A minibinder against thioredoxin trx1, one mutation at a time

Our target is thioredoxin trx1 from the fungal order Chaetothyriales, a member of a family that reduces disulfide bonds in other proteins. The site lies around its catalytic motif, where an exposed tryptophan, the start of a helix and two neighboring loops form a largely nonpolar surface.

Here is the target: MGVHNLAEYVKYHQQKLRDEQARSSPTSTPSTPKSTPTKRKNNVNKLHSMTSYKTSVVEGSGDKIVVIDFFATWCGPCKVIAPAIVKMSDEEPYSEKVSFYKIDVDEAPDVAQELGIRAMPTFAIFKNGQKIDEVVGANERALRSKIDAAL

And here is the starting design, a helical minibinder of 90 residues: SELKKKVREKIKEAKELLKKVENGEEDPYTLQYKVDFIIHDLEKDLEAKKSENLKEAVENFDEMIKLDPEDKKFLEKIIKILEKLEKIVN

Structure prediction before any mutation:
């Protein structure tokens, strides 16, 4: 039988209670259709193949800057920076001017090899379908600087 | 045996990279990745996975990735990690 983490159990129920209190507050009103899909946490879209990489990044980026987070599921620094990248993808001006993707190098090693990815995480920066820069490592400050320079 | 030889070579490469990072000639994130990959290779091996030295290397790695790479403790952690990894393969 699994050992339960009491702190996680308590957090779950506290969050559920907080959500119920928020729903019963006086601000709840017209039952509008669920207006927002809950896809906001996926503003960093995962690409699974060479085909999807070429379609979305090389051919289909329009005038947006594209940032690809090359990661591996076993990569500790990749996990540490991932929430910051998700947050960045929602911030102005990035939310309007940048398309964020991620590629698991174990799922699409052919893409990682084509782009010469030699460390994780690596953030590859594209403009007009061409790679113009990269950031090696979990360096959010450098990533912001290089994105800003590409805008 | 083949794993140990492979990992010994990777540890040697990581030590050479460490010298370059200390001299400002190489990106510390490249060194961080090199060490992460060595740990990953060892975690696939049933005997190395049980090693107390590997567990300690992982603990130090998890602490190190929270540090600014310009913090001198970052490189101190790398050195400690490599010492633990060497004990697995020597």
């Amino acid at each position: 039988m699994g050992v339960h983490n009491l702190a996680e159990y308590v957090k779950y129920h506290q969050q559920k209670l907080r959500d119920e209190q928020a729903r019963s507050s006086p601000t709840s009103t017209p039952s509008t259709p669920k207006s927002t899909p809950t896809k906001r946490k996926n503003n960093v879209n995962k690409l699974h193949s060479m085909t999807s990489y070429k379609t979305s990044v090389v051919e289909g980026s329009g005038d947006k800057i594209v940032v690809i987070d090359f990661f591996a599921t076993w990569c500790g620094p990749c996990k540490v920076i991932a929430p910051a990248i998700v947050k960045m993808s929602d911030e102005e001006p990035y939310s309007e001017k940048v398309s964020f993707y991620k590629i698991d190098v174990d799922e699409a090693p052919d893409v990682a090899q084509e782009l010469g990815i030699r460390a994780m995480p690596t953030f590859a920066i594209f403009k007009n379908g061409q790679k113009i820069d990269e950031v090696v490592g979990a360096n959010e400050r450098a990533l912001r600087s290089k994105i800003d320079a590409a805008l | 045996s083949e794993l140990k030889k492979k990992v010994r070579e990777k540890i040697k490469e990581a030590k050479e990279l460490l010298k370059k990072v200390e001299n400002g000639e190489e990106d510390p994130y490249t060194l961080q990745y090199k060490v992460d990959f060595i740990i990953h290779d060892l975690e696939k091996d049933l005997e190395a996975k049980k090693s107390e030295n590997l567990k300690e290397a992982v603990e130090n790695f998890d602490e190190m990735i929270k540090l600014d790479p310009e913090d001198k403790k970052f490189l101190e952690k790398i050195i400690k990690i490599l010492e633990k990894l060497e004990k697995i393969v020597n």

Every structure and every effect we discuss comes from computation, with nothing measured at the bench.

At the outset, the binder's second helix supplies most of the interface. Its Tyr29 lies along the target loop from Val136 to Asn139, its Gln32 meets target Pro77, and its Tyr33, Asp36, Phe37 and His40 gather around target Trp74. From the fourth helix, Phe61 and Ile65 rest against the target helix that begins at Gly76. Each candidate adds one mutation to the best binder so far, which we call the template, and is judged against it.

We begin in the fourth helix. Should the binder carry K66F, its affinity for the target is predicted to rise. The lysine has no lasting partner, whereas the phenylalanine settles against target Val80, and the binder shifts its position. A plausible reading is that an aromatic ring covers this nonpolar spot better than a flexible, charged side chain does. K66F goes into the template.

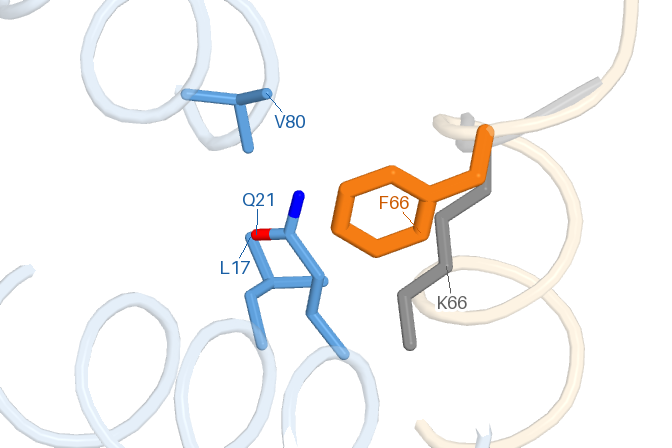
K66F is shown near target Leu17, Gln21 and Val80, with the old side chain in gray, the new one in orange and target residues in blue. The close-ups each come from a single predicted structure, whose polar contacts are dashed; a bond that most other predictions lack is treated as absent in the text.

Scoring D68Q suggests much poorer binding to the target. Asp68 sits in a binder loop and only grazes target Arg141, yet with glutamine there, the binder can no longer be placed reliably. The negative charge may matter near that arginine, or the aspartate may help shape its own loop, but so faint a contact does not explain so large a loss. We keep Asp68.

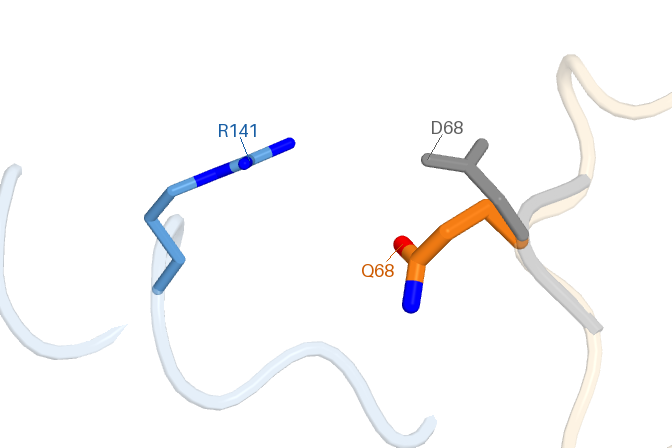
D68Q is shown with target Arg141.

Here is the call for Y29D: predicted binding is sharply down. In the template, this second-helix tyrosine lies against target Val136, Gly137 and Asn139. With aspartate, no convincing arrangement of the complex emerges. A broad ring can lie flat on the backbone that a glycine leaves exposed, and a short, charged group probably cannot replace that surface. The tyrosine stays.

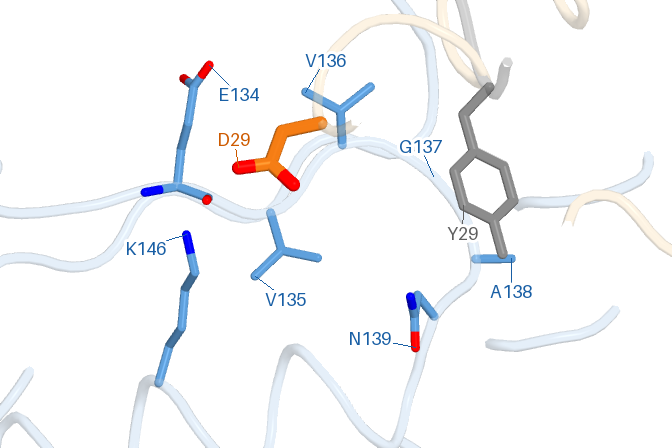
Y29D is shown beside the target stretch from Glu134 to Asn139, along with Lys146.

Swapped into the template, the F37K mutation greatly boosts modelled binding to the target. Both side chains lean on target Trp74 from the second helix, though the binder sits differently after the change. Lysine can lay its hydrocarbon stem along a tryptophan while its charged tip stays in water or approaches the ring face. That may suit this spot better than a rigid phenyl group, although the contacts alone do not settle the reason. The template now carries K66F/F37K.

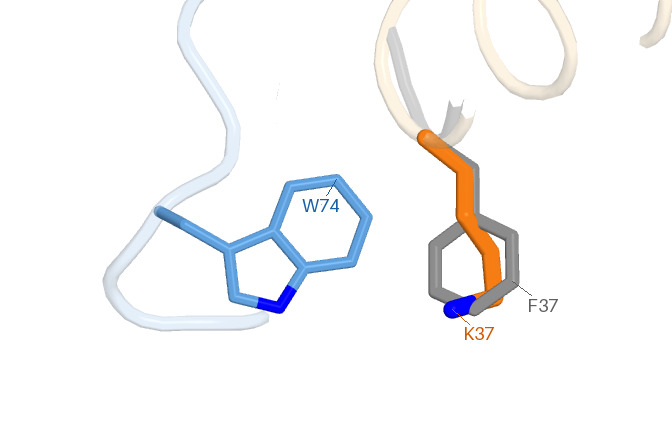
F37K is shown next to target Trp74.

Per the model, F61Y probably lowers affinity for the target a great deal. Phe61, in the binder's fourth helix, rests on target Pro77, and the tyrosine candidate has no dependable bound position. The only chemical difference is a hydroxyl, so we might infer that there is no room for it, or that it would be buried without a hydrogen-bond partner. Phenylalanine remains.

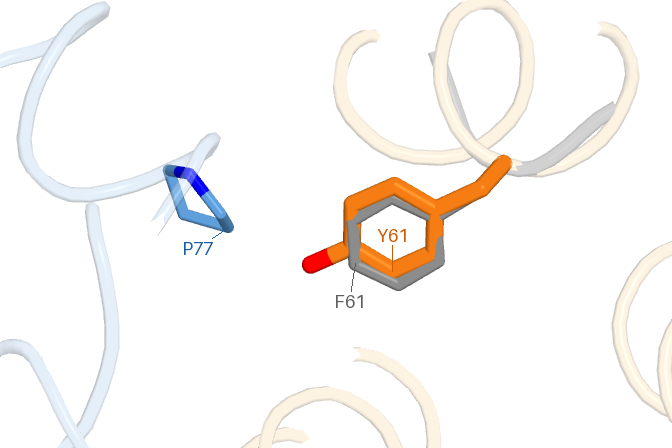
F61Y is shown with target Pro77.

We try D36Q, and binding to the target drops steeply, per the model. From the second helix, Asp36 touches target Trp74 and forms a hydrogen bond to the backbone of Gly76. Glutamine bonds to the backbone of both and contacts target Cys75, while binder Tyr29 trades target Val136 for Ala138. So an added hydrogen bond need not be a gain. Gly76 begins a helix, where free backbone NH groups welcome a negative charge, and the longer, neutral glutamine probably fits that setting less well. We stay with aspartate.

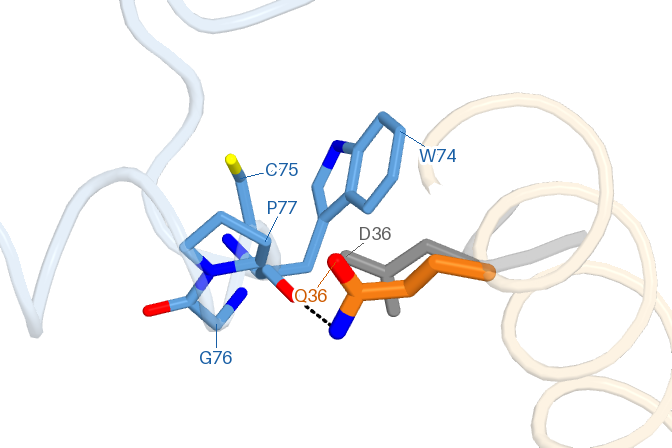
D36Q is shown among target Trp74, Cys75, Gly76 and Pro77.

Should the binder carry Y29R, its affinity is expected to fall a long way. The mutation removes the ring that covers target Val136, Gly137 and Asn139, and the binder's placement becomes uncertain. Arginine is long and positive where aspartate is short and negative, yet the two fare alike. That points toward the missing ring, or the cost of putting any charge here. The template is unchanged.

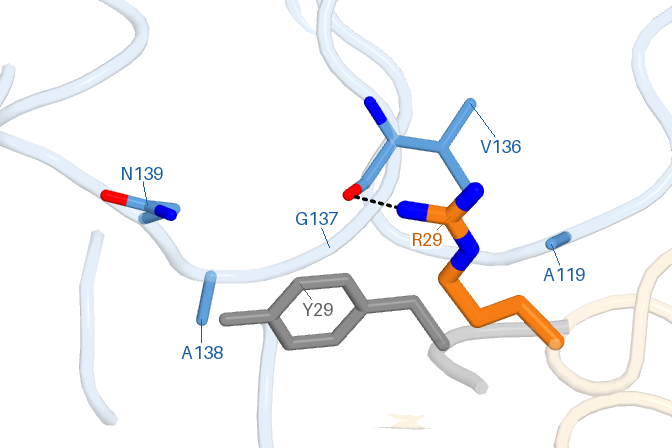
Y29R is shown with target Ala119 and the stretch from Val136 to Asn139.

Scoring E59W suggests essentially unchanged binding to the target. The glutamate, in the fourth helix, makes no consistent contact. Tryptophan reaches target Val3 and His4, and binder Phe66 picks up target His13. These additions bring no clear benefit, perhaps because contacts at the rim remain partly exposed to water. The mutation is not carried forward.

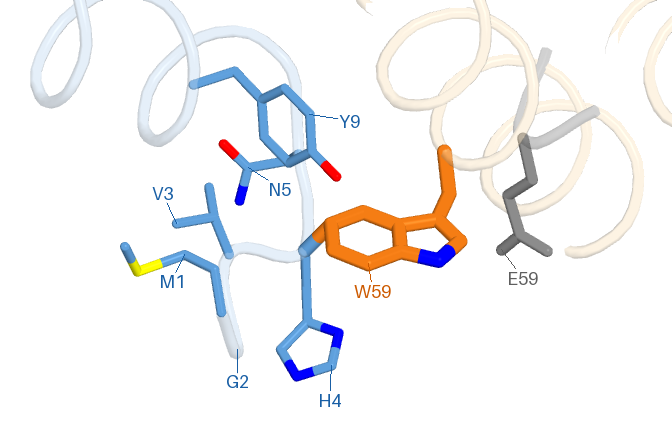
E59W is shown near target Met1 through Asn5 and Tyr9.

Here is the call for T30V: computed binding is up. This second-helix position lies at the fringe of the interface, where threonine brushes target Ala119 and Val136, and valine brushes Arg118 and Ala119. Binder Tyr29 also loses touch with target Asn139, so the contacts offer little explanation. Valine keeps the branched shape while replacing a hydroxyl with a methyl, which may be easier to shelter from water. The template becomes K66F/F37K/T30V.

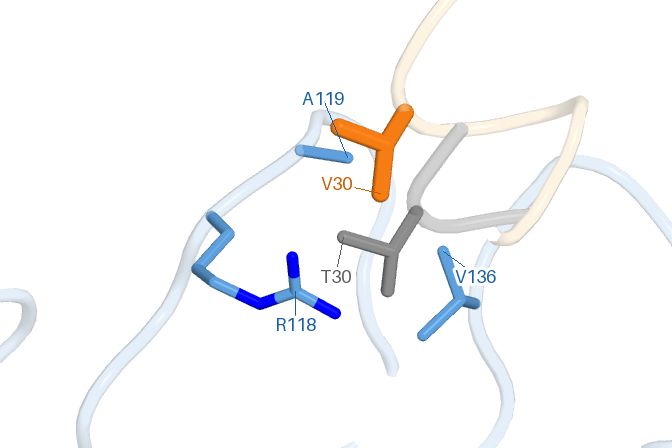
T30V is shown with target Arg118, Ala119 and Val136.

Placed in the template, Q32F severely impairs predicted binding. Gln32 reaches from the second helix to target Pro77, and with phenylalanine the model finds no trustworthy way to seat the binder. Aromatic rings often pair well with proline, but binder Phe61 and Ile65 already press on this one, and another bulky group may crowd them. We retain the glutamine.

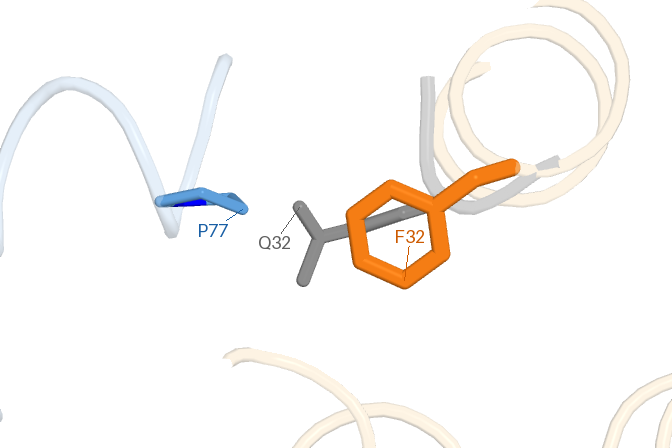
Q32F is shown beside target Pro77.

Per the model, D36N probably lowers affinity for the target. Like aspartate, asparagine touches target Trp74 and hydrogen-bonds to the Gly76 backbone, but the binder moves and its Gln32 comes away from target Pro77. The size is nearly the same and the charge is gone, which supports the idea that charge matters at this helix end. The heavier loss with glutamine hints that length matters too. Asp36 stays in place.

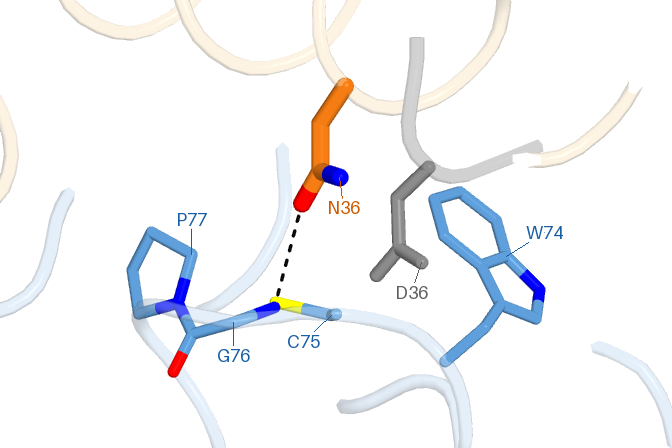
D36N is shown with target Trp74 through Pro77.

We try D27N, and predicted binding holds about steady. From their loop in the binder, aspartate and asparagine both lie against target Val136, a nonpolar contact that presumably has no use for the charge. Binder Tyr29 regains target Asn139 with no evident reward. The template keeps Asp27.

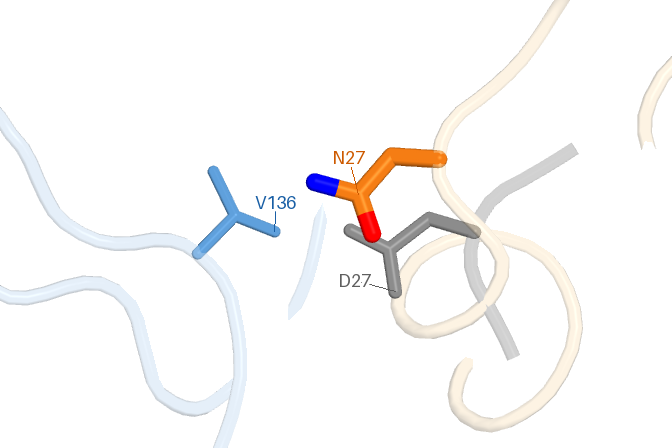
D27N is shown next to target Val136.

Should the binder carry Y29E, its computed affinity will fall sharply. In the current template, the tyrosine covers target Val136 and Gly137, and glutamate leaves the complex without a well-defined geometry. Its extra reach over aspartate is no remedy, again suggesting that this patch prefers a broad, uncharged surface. We hold on to Tyr29.

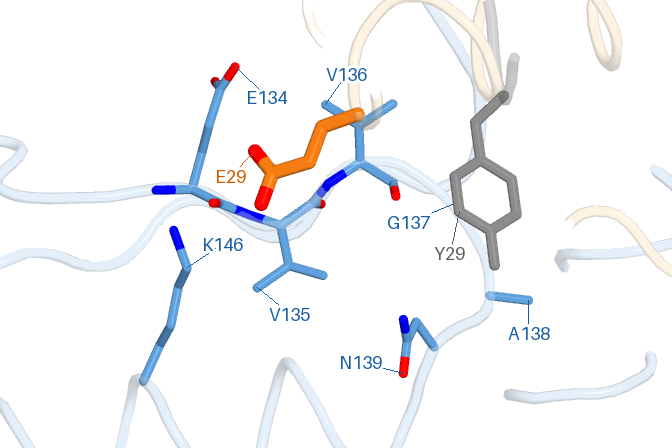
Y29E is shown alongside target Glu134 through Asn139 and Lys146.

Scoring H40F suggests poorer binding to the target. Histidine and phenylalanine both meet target Trp74 from the second helix, but the binder's position changes. The smaller, more polar histidine may be the better fit, though the shared contact cannot tell us why. As at binder position 37, phenylalanine proves the less favored neighbor for this tryptophan. His40 is kept.

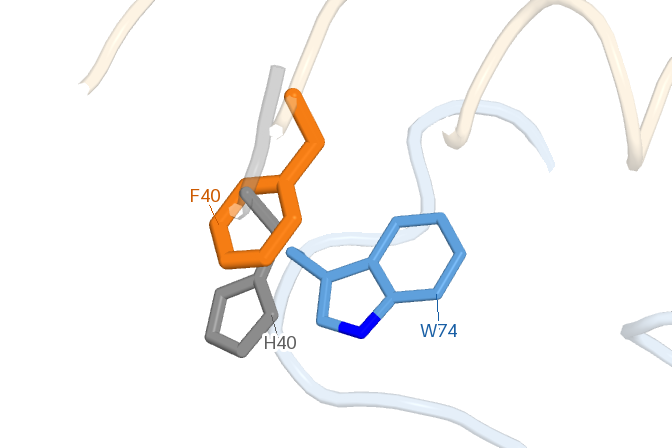
H40F is shown with target Trp74.

Here is the call for Y33I: modelled binding is far down. Tyr33, in the middle of the second helix's binding face, spans target Trp74, Arg118, Ala119 and Met120. Isoleucine keeps Trp74 and Met120 and adds Cys75, but misses Arg118 and Ala119. The binder also shifts, so that its Asp27, Gln32 and Asp36 no longer rest on target Val136, Pro77 and Trp74, respectively. The long ring seems to bridge two target loops and hold its neighbors in register, which a shorter, branched side chain may be unable to do. The tyrosine is retained.

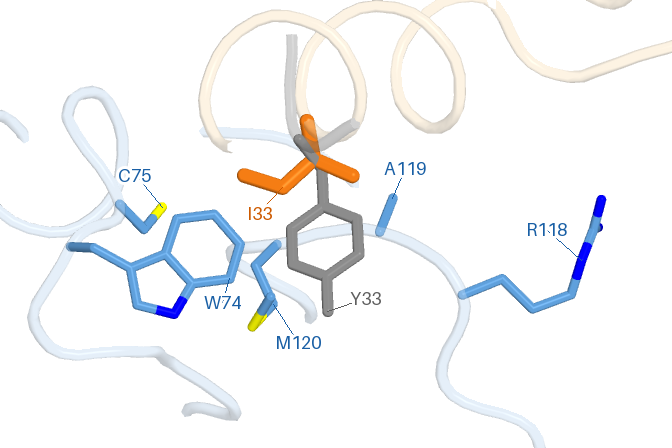
Y33I is shown among target Trp74, Cys75, Arg118, Ala119 and Met120.

The best design overall is therefore K66F/F37K/T30V, which is predicted to bind far better than the start, with a confidently modelled interface. In that complex, binder Phe66 lies against target Tyr9, Val10 and Val80, and binder Glu26 forms a salt bridge with target Arg118.

Here is its sequence: SELKKKVREKIKEAKELLKKVENGEEDPYVLQYKVDKIIHDLEKDLEAKKSENLKEAVENFDEMIFLDPEDKKFLEKIIKILEKLEKIVN

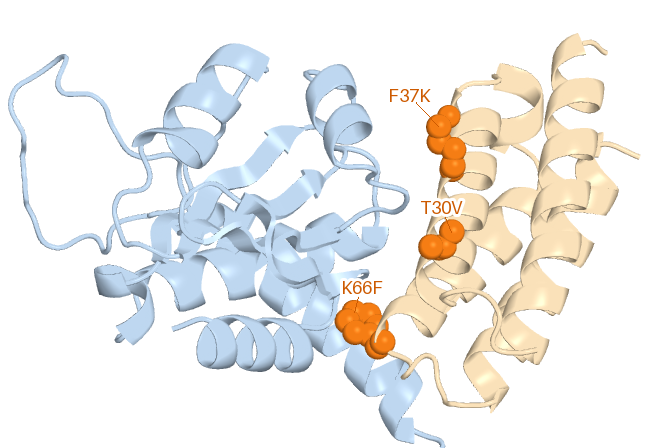
The whole final complex is shown with the target in pale blue, the binder in pale orange and the side chains from K66F/F37K/T30V as orange spheres.

So what does this target want from a binder? The predictions favor a helix that presents tyrosine at position 29 to target Val136 and Gly137, tyrosine at 33 between target Trp74 and the loop around Ala119, and a short, negative aspartate at 36 to the backbone of target Gly76. Beside Trp74, they prefer the binder's Lys37 and His40 to phenylalanine. Over target Pro77 they favor the binder's Gln32 and Phe61, with nonpolar side chains also helping at binder positions 66, against target Val80, and 30, at the fringe.

They argue against replacing binder Tyr29 with a charged residue, shortening Tyr33, adding bulk at positions 32 and 61, or exchanging Asp36 or Asp68 for a neutral amide. They are indifferent to tryptophan at 59 and asparagine at 27. On this surface, predicted binding appears to depend more on how well each central side chain fits than on adding contacts.